# Fitting a minibinder to an alpha-1,2-mannosidase

A lone histidine supplies the only aromatic ring in a patch otherwise built largely of small, aliphatic and polar residues. The patch belongs to our target, alpha-1,2-mannosidase from Kutzneria sp. CA-103260, and the sequence here may represent just one domain of it.

The target: MELLDTTVHGAATIAGTAQDVTIAGGAIAGALTLSGNHTGSRQPEVAGISVSGTLPCAGNAPAPSNIAAPNTVRGGSVGQCSAL

The starting binder, 94 residues long: SNNNNPAPLTLDGILFELAGRILRVIDVLGPADMDKVAEKVKAKMAAAGITDATITVKKDKDGKKYIEIVFKKRITSKDFNAVLQIVQDSFREV

Every structure and binding effect we discuss is a computational prediction, and none has been measured. Each round makes one swap in the working design, meaning the best binder so far.

## 1. p.Arg92Leu

Binder Arg92 lies in the second helix. We cannot name its partners, because the starting design has no reliable placement on the target. Would p.Arg92Leu outcompete that design? No, it is predicted to lose.

The variant's placement is also uncertain, so contacts cannot explain the result. We keep Arg92.

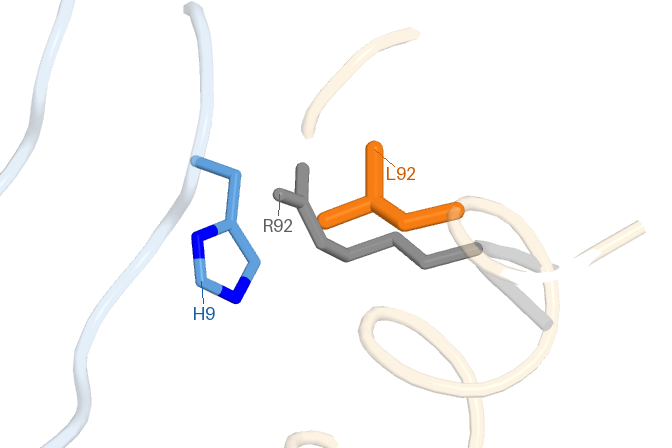
The p.Arg92Leu swap, with the old side chain in gray, the new one in orange and target His9 in blue. Dashes in these pictures mark polar contacts in a single prediction; the description keeps to bonds found in a majority of the models.

## 2. p.Leu9Gln

Binder Leu9, in the first strand, likewise has no assignable partners. Which better describes p.Leu9Gln, a stronger binder or a weaker one? A weaker one, by prediction.

No dependable complex emerges. Perhaps a polar amide serves this strand less well than a hydrophobic side chain. Leu9 stays.

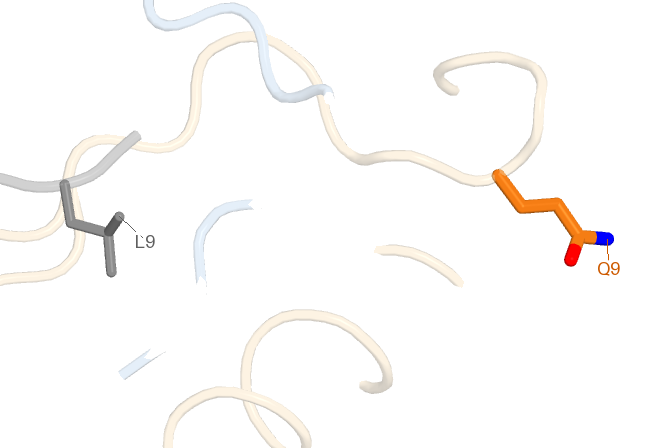
The p.Leu9Gln swap, with the old binder laid onto the new pose and no target residue near enough to draw.

## 3. p.Pro8Phe

Next door in the binder's first strand is Pro8, also without known contacts. Suppose we introduce p.Pro8Phe. What happens to binding? It is predicted to improve greatly.

A defined complex now appears, with Phe8 resting against target Gly16 and its backbone hydrogen-bonding to target Thr17. Glycine has no side chain, so it plausibly leaves a surface that a flat ring can cover. Removing proline also frees a backbone NH and may regularize the strand. We carry Phe8 forward.

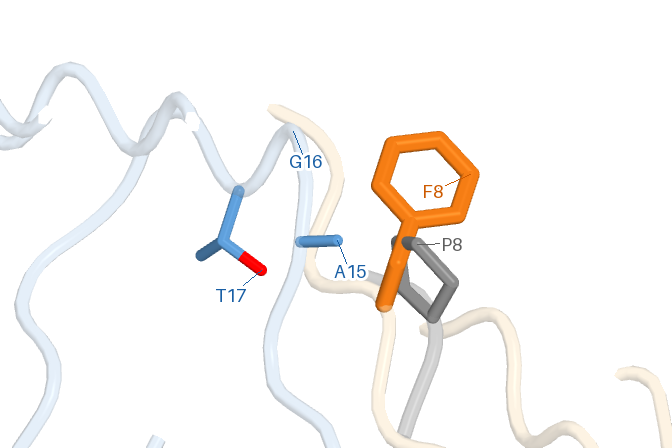
The p.Pro8Phe swap beside target Ala15, Gly16 and Thr17.

## 4. p.Asn3Ser

Asn3, in the binder's opening loop, only grazes target Gln19. Is p.Asn3Ser a stronger binder? Yes, it is computed to be stronger.

Ser3 makes a backbone hydrogen bond to that glutamine. Since the bond comes from the main chain, the benefit may lie in how the loop settles. Ser3 joins the working design.

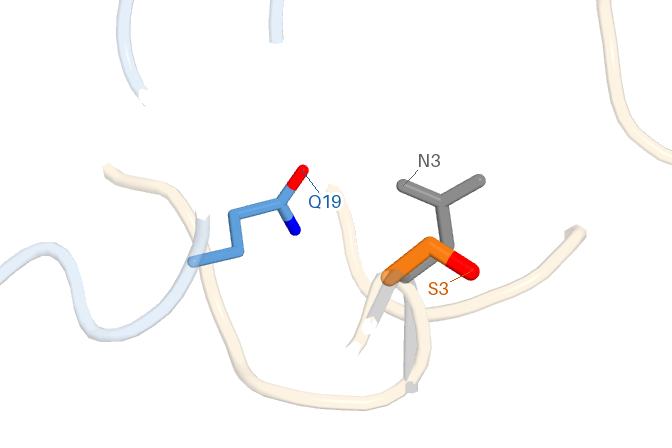
The p.Asn3Ser swap beside target Gln19.

## 5. p.Leu9Lys

Binder Leu9 now nestles against target Met1, Leu3 and Ile14. Would p.Leu9Lys beat the working design to the target? No, we expect it to lose badly.

The binder can no longer be placed reliably. The likely reason is the cost of putting a charge among hydrophobic side chains, which also fits the setback with polar glutamine. We keep leucine.

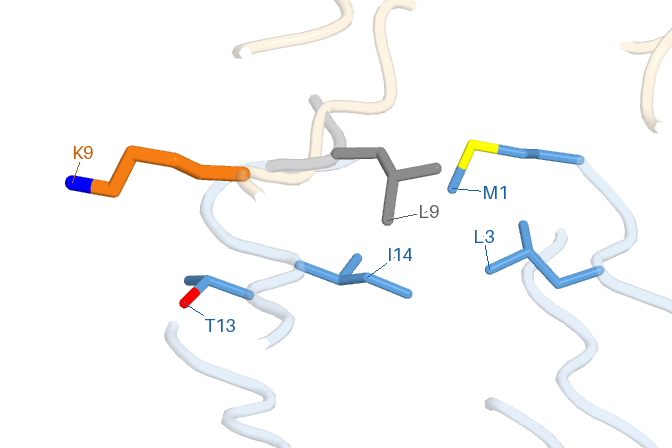
The p.Leu9Lys variant laid onto the earlier pose, with target Met1, Leu3, Thr13 and Ile14.

## 6. p.Asn5Phe

Binder Asn5, in the opening loop, leans on target Ala18 and hydrogen-bonds to its backbone, while its own backbone bonds to target Gln19. Is p.Asn5Phe better described as stronger or weaker? Much weaker, according to the prediction.

Phe5 finds no lasting partner. Binder Ser3 loses its bond to target Gln19, and binder Ala7 leaves target Met1 and Gln19. Binder Phe8 gains packing and a backbone bond with target Ala15, but this does not compensate. Asparagine's amide probably pins the loop in a way a phenyl ring cannot, and it stays.

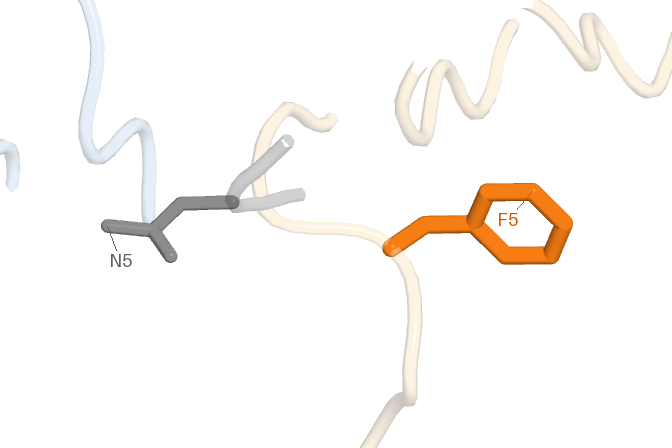
The p.Asn5Phe swap, with the old binder laid onto the new pose and no target residue within drawing range.

## 7. p.Ala7Lys

Ala7, in the binder's first strand, fits against target Met1 and Gln19. Suppose we make p.Ala7Lys. What becomes of binding? It is expected to weaken sharply.

No trustworthy arrangement of the complex remains. A long, charged side chain may simply not fit where a methyl group sits. We retain Ala7.

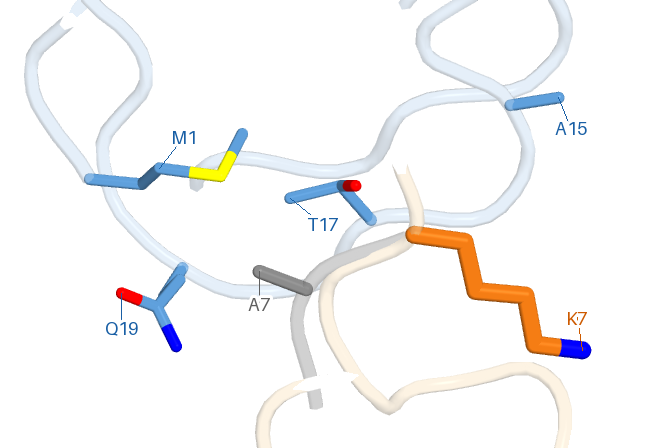
The p.Ala7Lys variant laid onto the earlier pose, with target Met1, Ala15, Thr17 and Gln19.

## 8. p.Ser3Asp

Binder Ser3 holds target Gln19 through the loop's backbone. Does p.Ser3Asp bind more strongly? No, it is predicted to bind about as well.

Asp3 keeps the bond, and binder Ser1 gains one to the backbone of target Asp20, without clear benefit. A main-chain contact plausibly tolerates different side chains, though that does not explain why asparagine does less well. Ser3 remains.

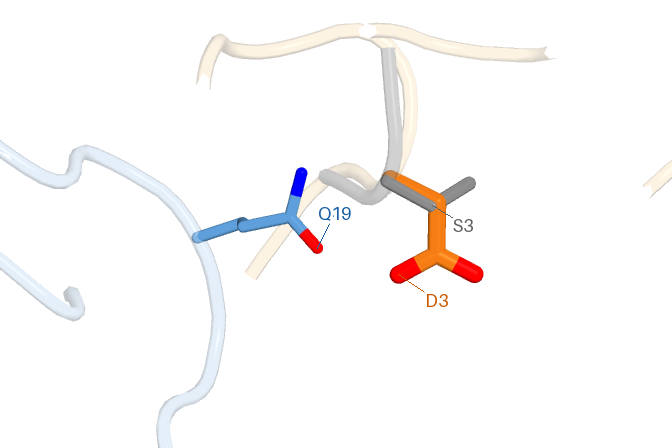
The p.Ser3Asp swap beside target Gln19.

## 9. p.Phe8Ile

Back in the first strand, binder Phe8 covers target Gly16 and bonds through its backbone to target Thr17. Would p.Phe8Ile outcompete the working design? No, it is predicted to fall far behind.

Ile8 preserves the hydrogen bond but loses the glycine contact. Binder Leu9 also parts from target Ile14, although binder Ser1 gains a bond to target Asp20. Hydrophobicity alone seems insufficient, since a branched side chain offers no flat face. Phe8 stays.

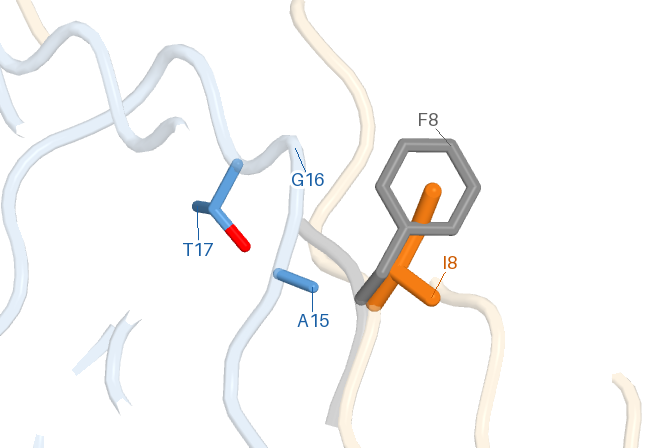
The p.Phe8Ile swap beside target Ala15, Gly16 and Thr17.

## 10. p.Thr10Pro

Further along that strand, binder Thr10 pairs backbone to backbone with target Thr13. Which does p.Thr10Pro give us, a stronger binder or a weaker one? A far weaker one, as modelled.

The binder's position becomes uncertain. Proline lacks a backbone NH and restricts the chain's shape, so it probably disrupts the pairing between strands. We keep Thr10.

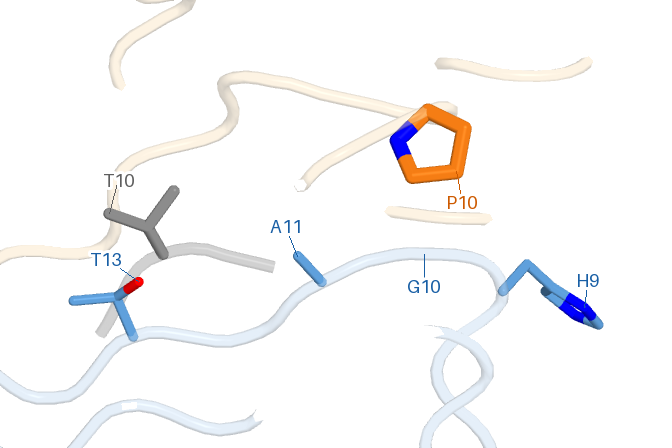
The p.Thr10Pro variant laid onto the earlier pose, with target His9, Gly10, Ala11 and Thr13.

## 11. p.Phe8Met

Consider binder Phe8 again, with its ring on target Gly16 and its backbone bonded to target Thr17. If we introduce p.Phe8Met, what happens? Predicted binding drops steeply.

Met8 merely brushes target Met1, Thr13, Ile14, Ala15 and Thr17. In the binder's loop, Ser3 loses its bond to target Gln19, and Asn5 loses its grip on target Ala18. Flexible methionine apparently cannot seat this segment as the rigid ring does, so we keep phenylalanine.

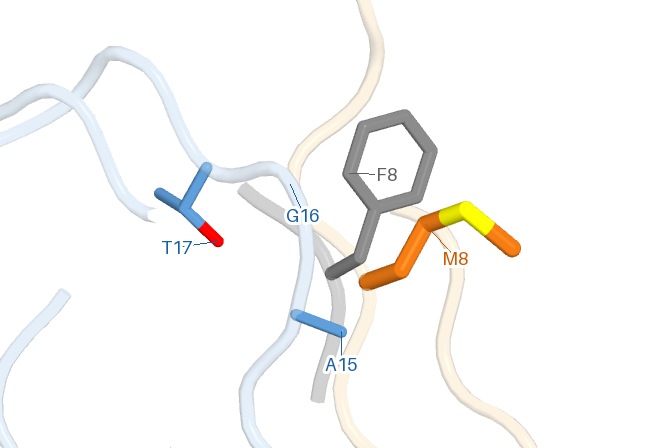
The p.Phe8Met swap beside target Ala15, Gly16 and Thr17.

## 12. p.Phe8Trp

With p.Phe8Trp, another aromatic residue takes the binder position that meets target Gly16 and Thr17. Is this a stronger binder? No, it is computed to be much weaker.

The variant has no convincing placement. Tryptophan's fused rings may be too large, which suggests that size matters along with flatness. Phe8 is retained.

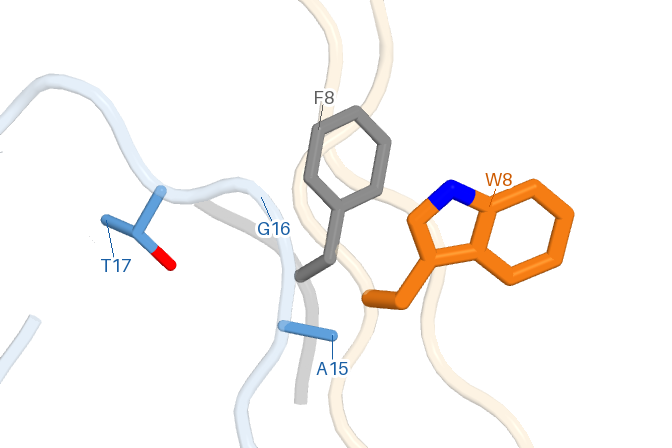
The p.Phe8Trp swap beside target Ala15, Gly16 and Thr17.

## 13. p.Ser1Asn

Ser1, at the binder's tip, has no persistent contact with the target. Would p.Ser1Asn outcompete the working design? Plausibly not; the predictions look evenly matched.

Asn1 is just as unattached, so we are probably exchanging one exposed polar group for another. Ser1 stays.

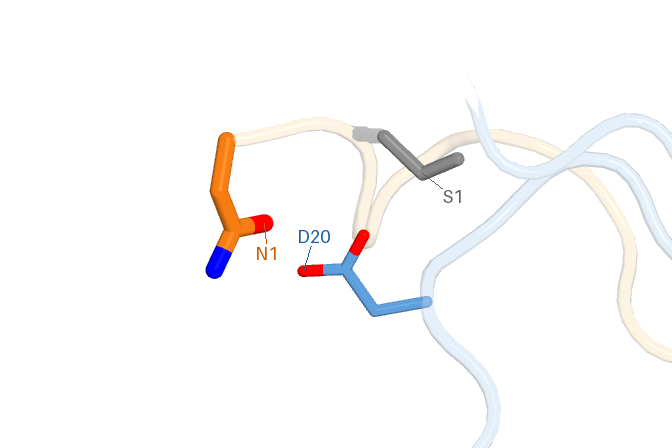
The p.Ser1Asn swap near target Asp20, with the old binder laid onto the new pose.

## 14. p.Pro6Val

Binder Pro6 ends the opening loop, lying against target Ala18 and sharing a backbone hydrogen bond with it. Should we call p.Pro6Val stronger or weaker? Far weaker, the prediction says.

Val6 only skims the target from Gly16 to Gln19. Binder Ser3 and Asn5 lose their respective bonds to target Gln19 and Ala18, and binder Phe8 leaves target Gly16. Proline's rigidity probably holds its neighbours in position here. We keep it.

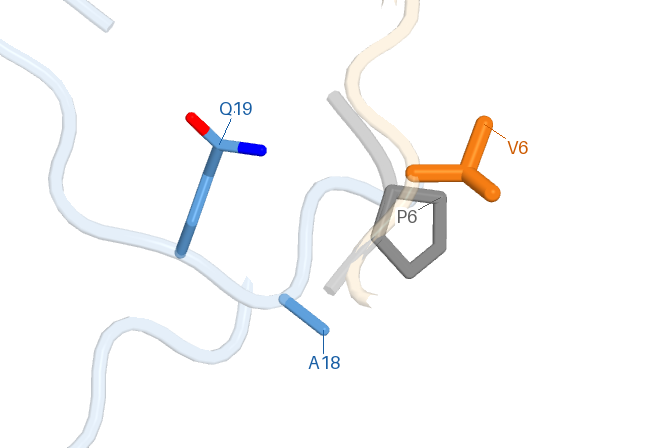
The p.Pro6Val swap beside target Ala18 and Gln19.

## 15. p.Ala7Ile

Recall that binder Ala7 touches target Met1 and Gln19 from the first strand. Suppose we introduce p.Ala7Ile. How does binding respond? It is predicted to weaken greatly.

Ile7 keeps those partners, but binder Pro6 loses its bond to target Ala18. Binder Phe8 gives up target Gly16 and Thr17 for a backbone bond with target Ala15. Together with the lysine result, this suggests that extra bulk displaces the strand. Ala7 remains.

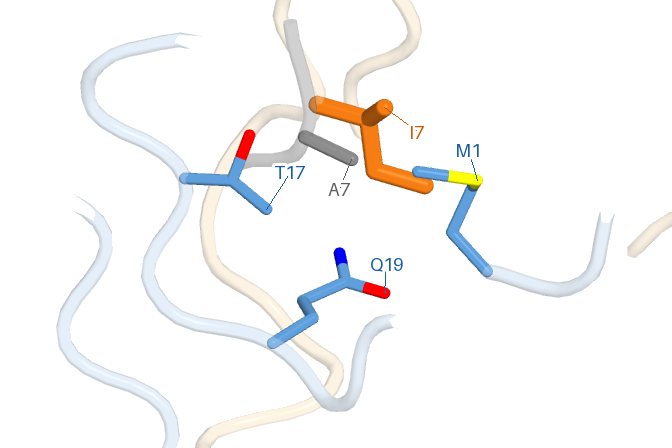
The p.Ala7Ile swap beside target Met1, Thr17 and Gln19.

## 16. p.Asn81Glu

Binder Asn81, in the second helix, hydrogen-bonds to target Thr6 and to the backbone of target Glu2 and Leu4. Is p.Asn81Glu a stronger binder? Yes, its predicted binding is stronger.

Glu81 gives up the backbone bonds, but both bonds to and presses against target Thr6. Binder Phe80 takes over contact with target Leu3 from binder Leu9. Hydrogen bonds from binder Asp12 to target Ala11 and from binder Ser77 to target Glu2 disappear. The longer side chain may let the helix settle more favorably, though these mixed changes do not fully explain the gain. We carry Glu81 forward.

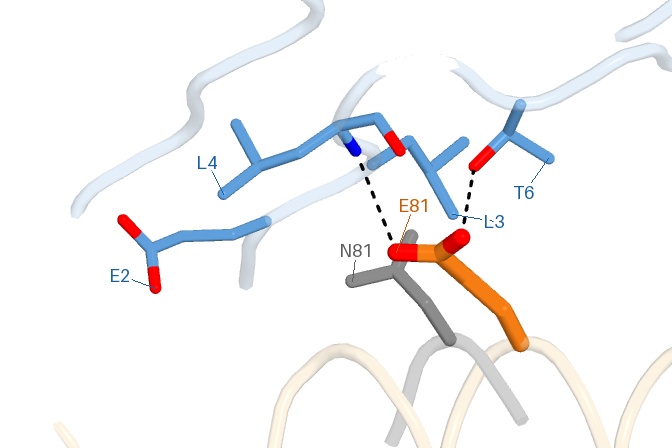
The p.Asn81Glu swap beside target Glu2, Leu3, Leu4 and Thr6.

## What does this target want from a binder?

The best design overall is p.Asn3Ser + p.Pro8Phe + p.Asn81Glu. It is predicted to bind far better than the starting design, with a confidently modelled interface.

Its sequence: SNSNNPAFLTLDGILFELAGRILRVIDVLGPADMDKVAEKVKAKMAAAGITDATITVKKDKDGKKYIEIVFKKRITSKDFEAVLQIVQDSFREV

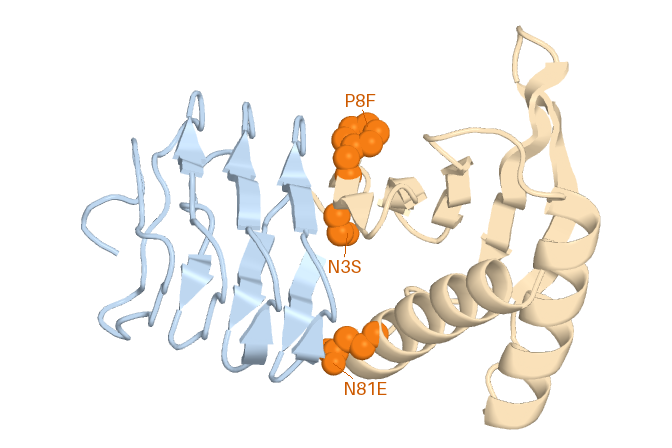
The whole final complex, with the target in pale blue, the binder in pale orange and the side chains changed from the start as orange spheres.

In the binder's first strand, the predictions favor a small alanine at position 7, a phenyl ring at 8 over target Gly16, and a hydrophobic leucine at 9 against target Met1 and Ile14. At position 10 they favor a backbone free to pair with target Thr13.

In the opening loop, they favor the amide of Asn5 and the rigid Pro6 beside target Ala18. Binder position 3 accepts serine or aspartate, with its backbone bonding to target Gln19, while position 1 does equally well with serine or asparagine.

In the second helix, they prefer glutamate to asparagine at position 81, facing target Thr6. Binder Asn2, Leu11, Leu18, Ser77 and Phe80 also meet the target, but their preferences are untested.

And what should we avoid? The predictions disfavor bulk at binder position 7, isoleucine, methionine or tryptophan at 8, polar or charged side chains at 9, and proline at 8 or 10. They also disfavor phenylalanine at 5 and valine at 6, where a single swap loosens contacts on either side of it.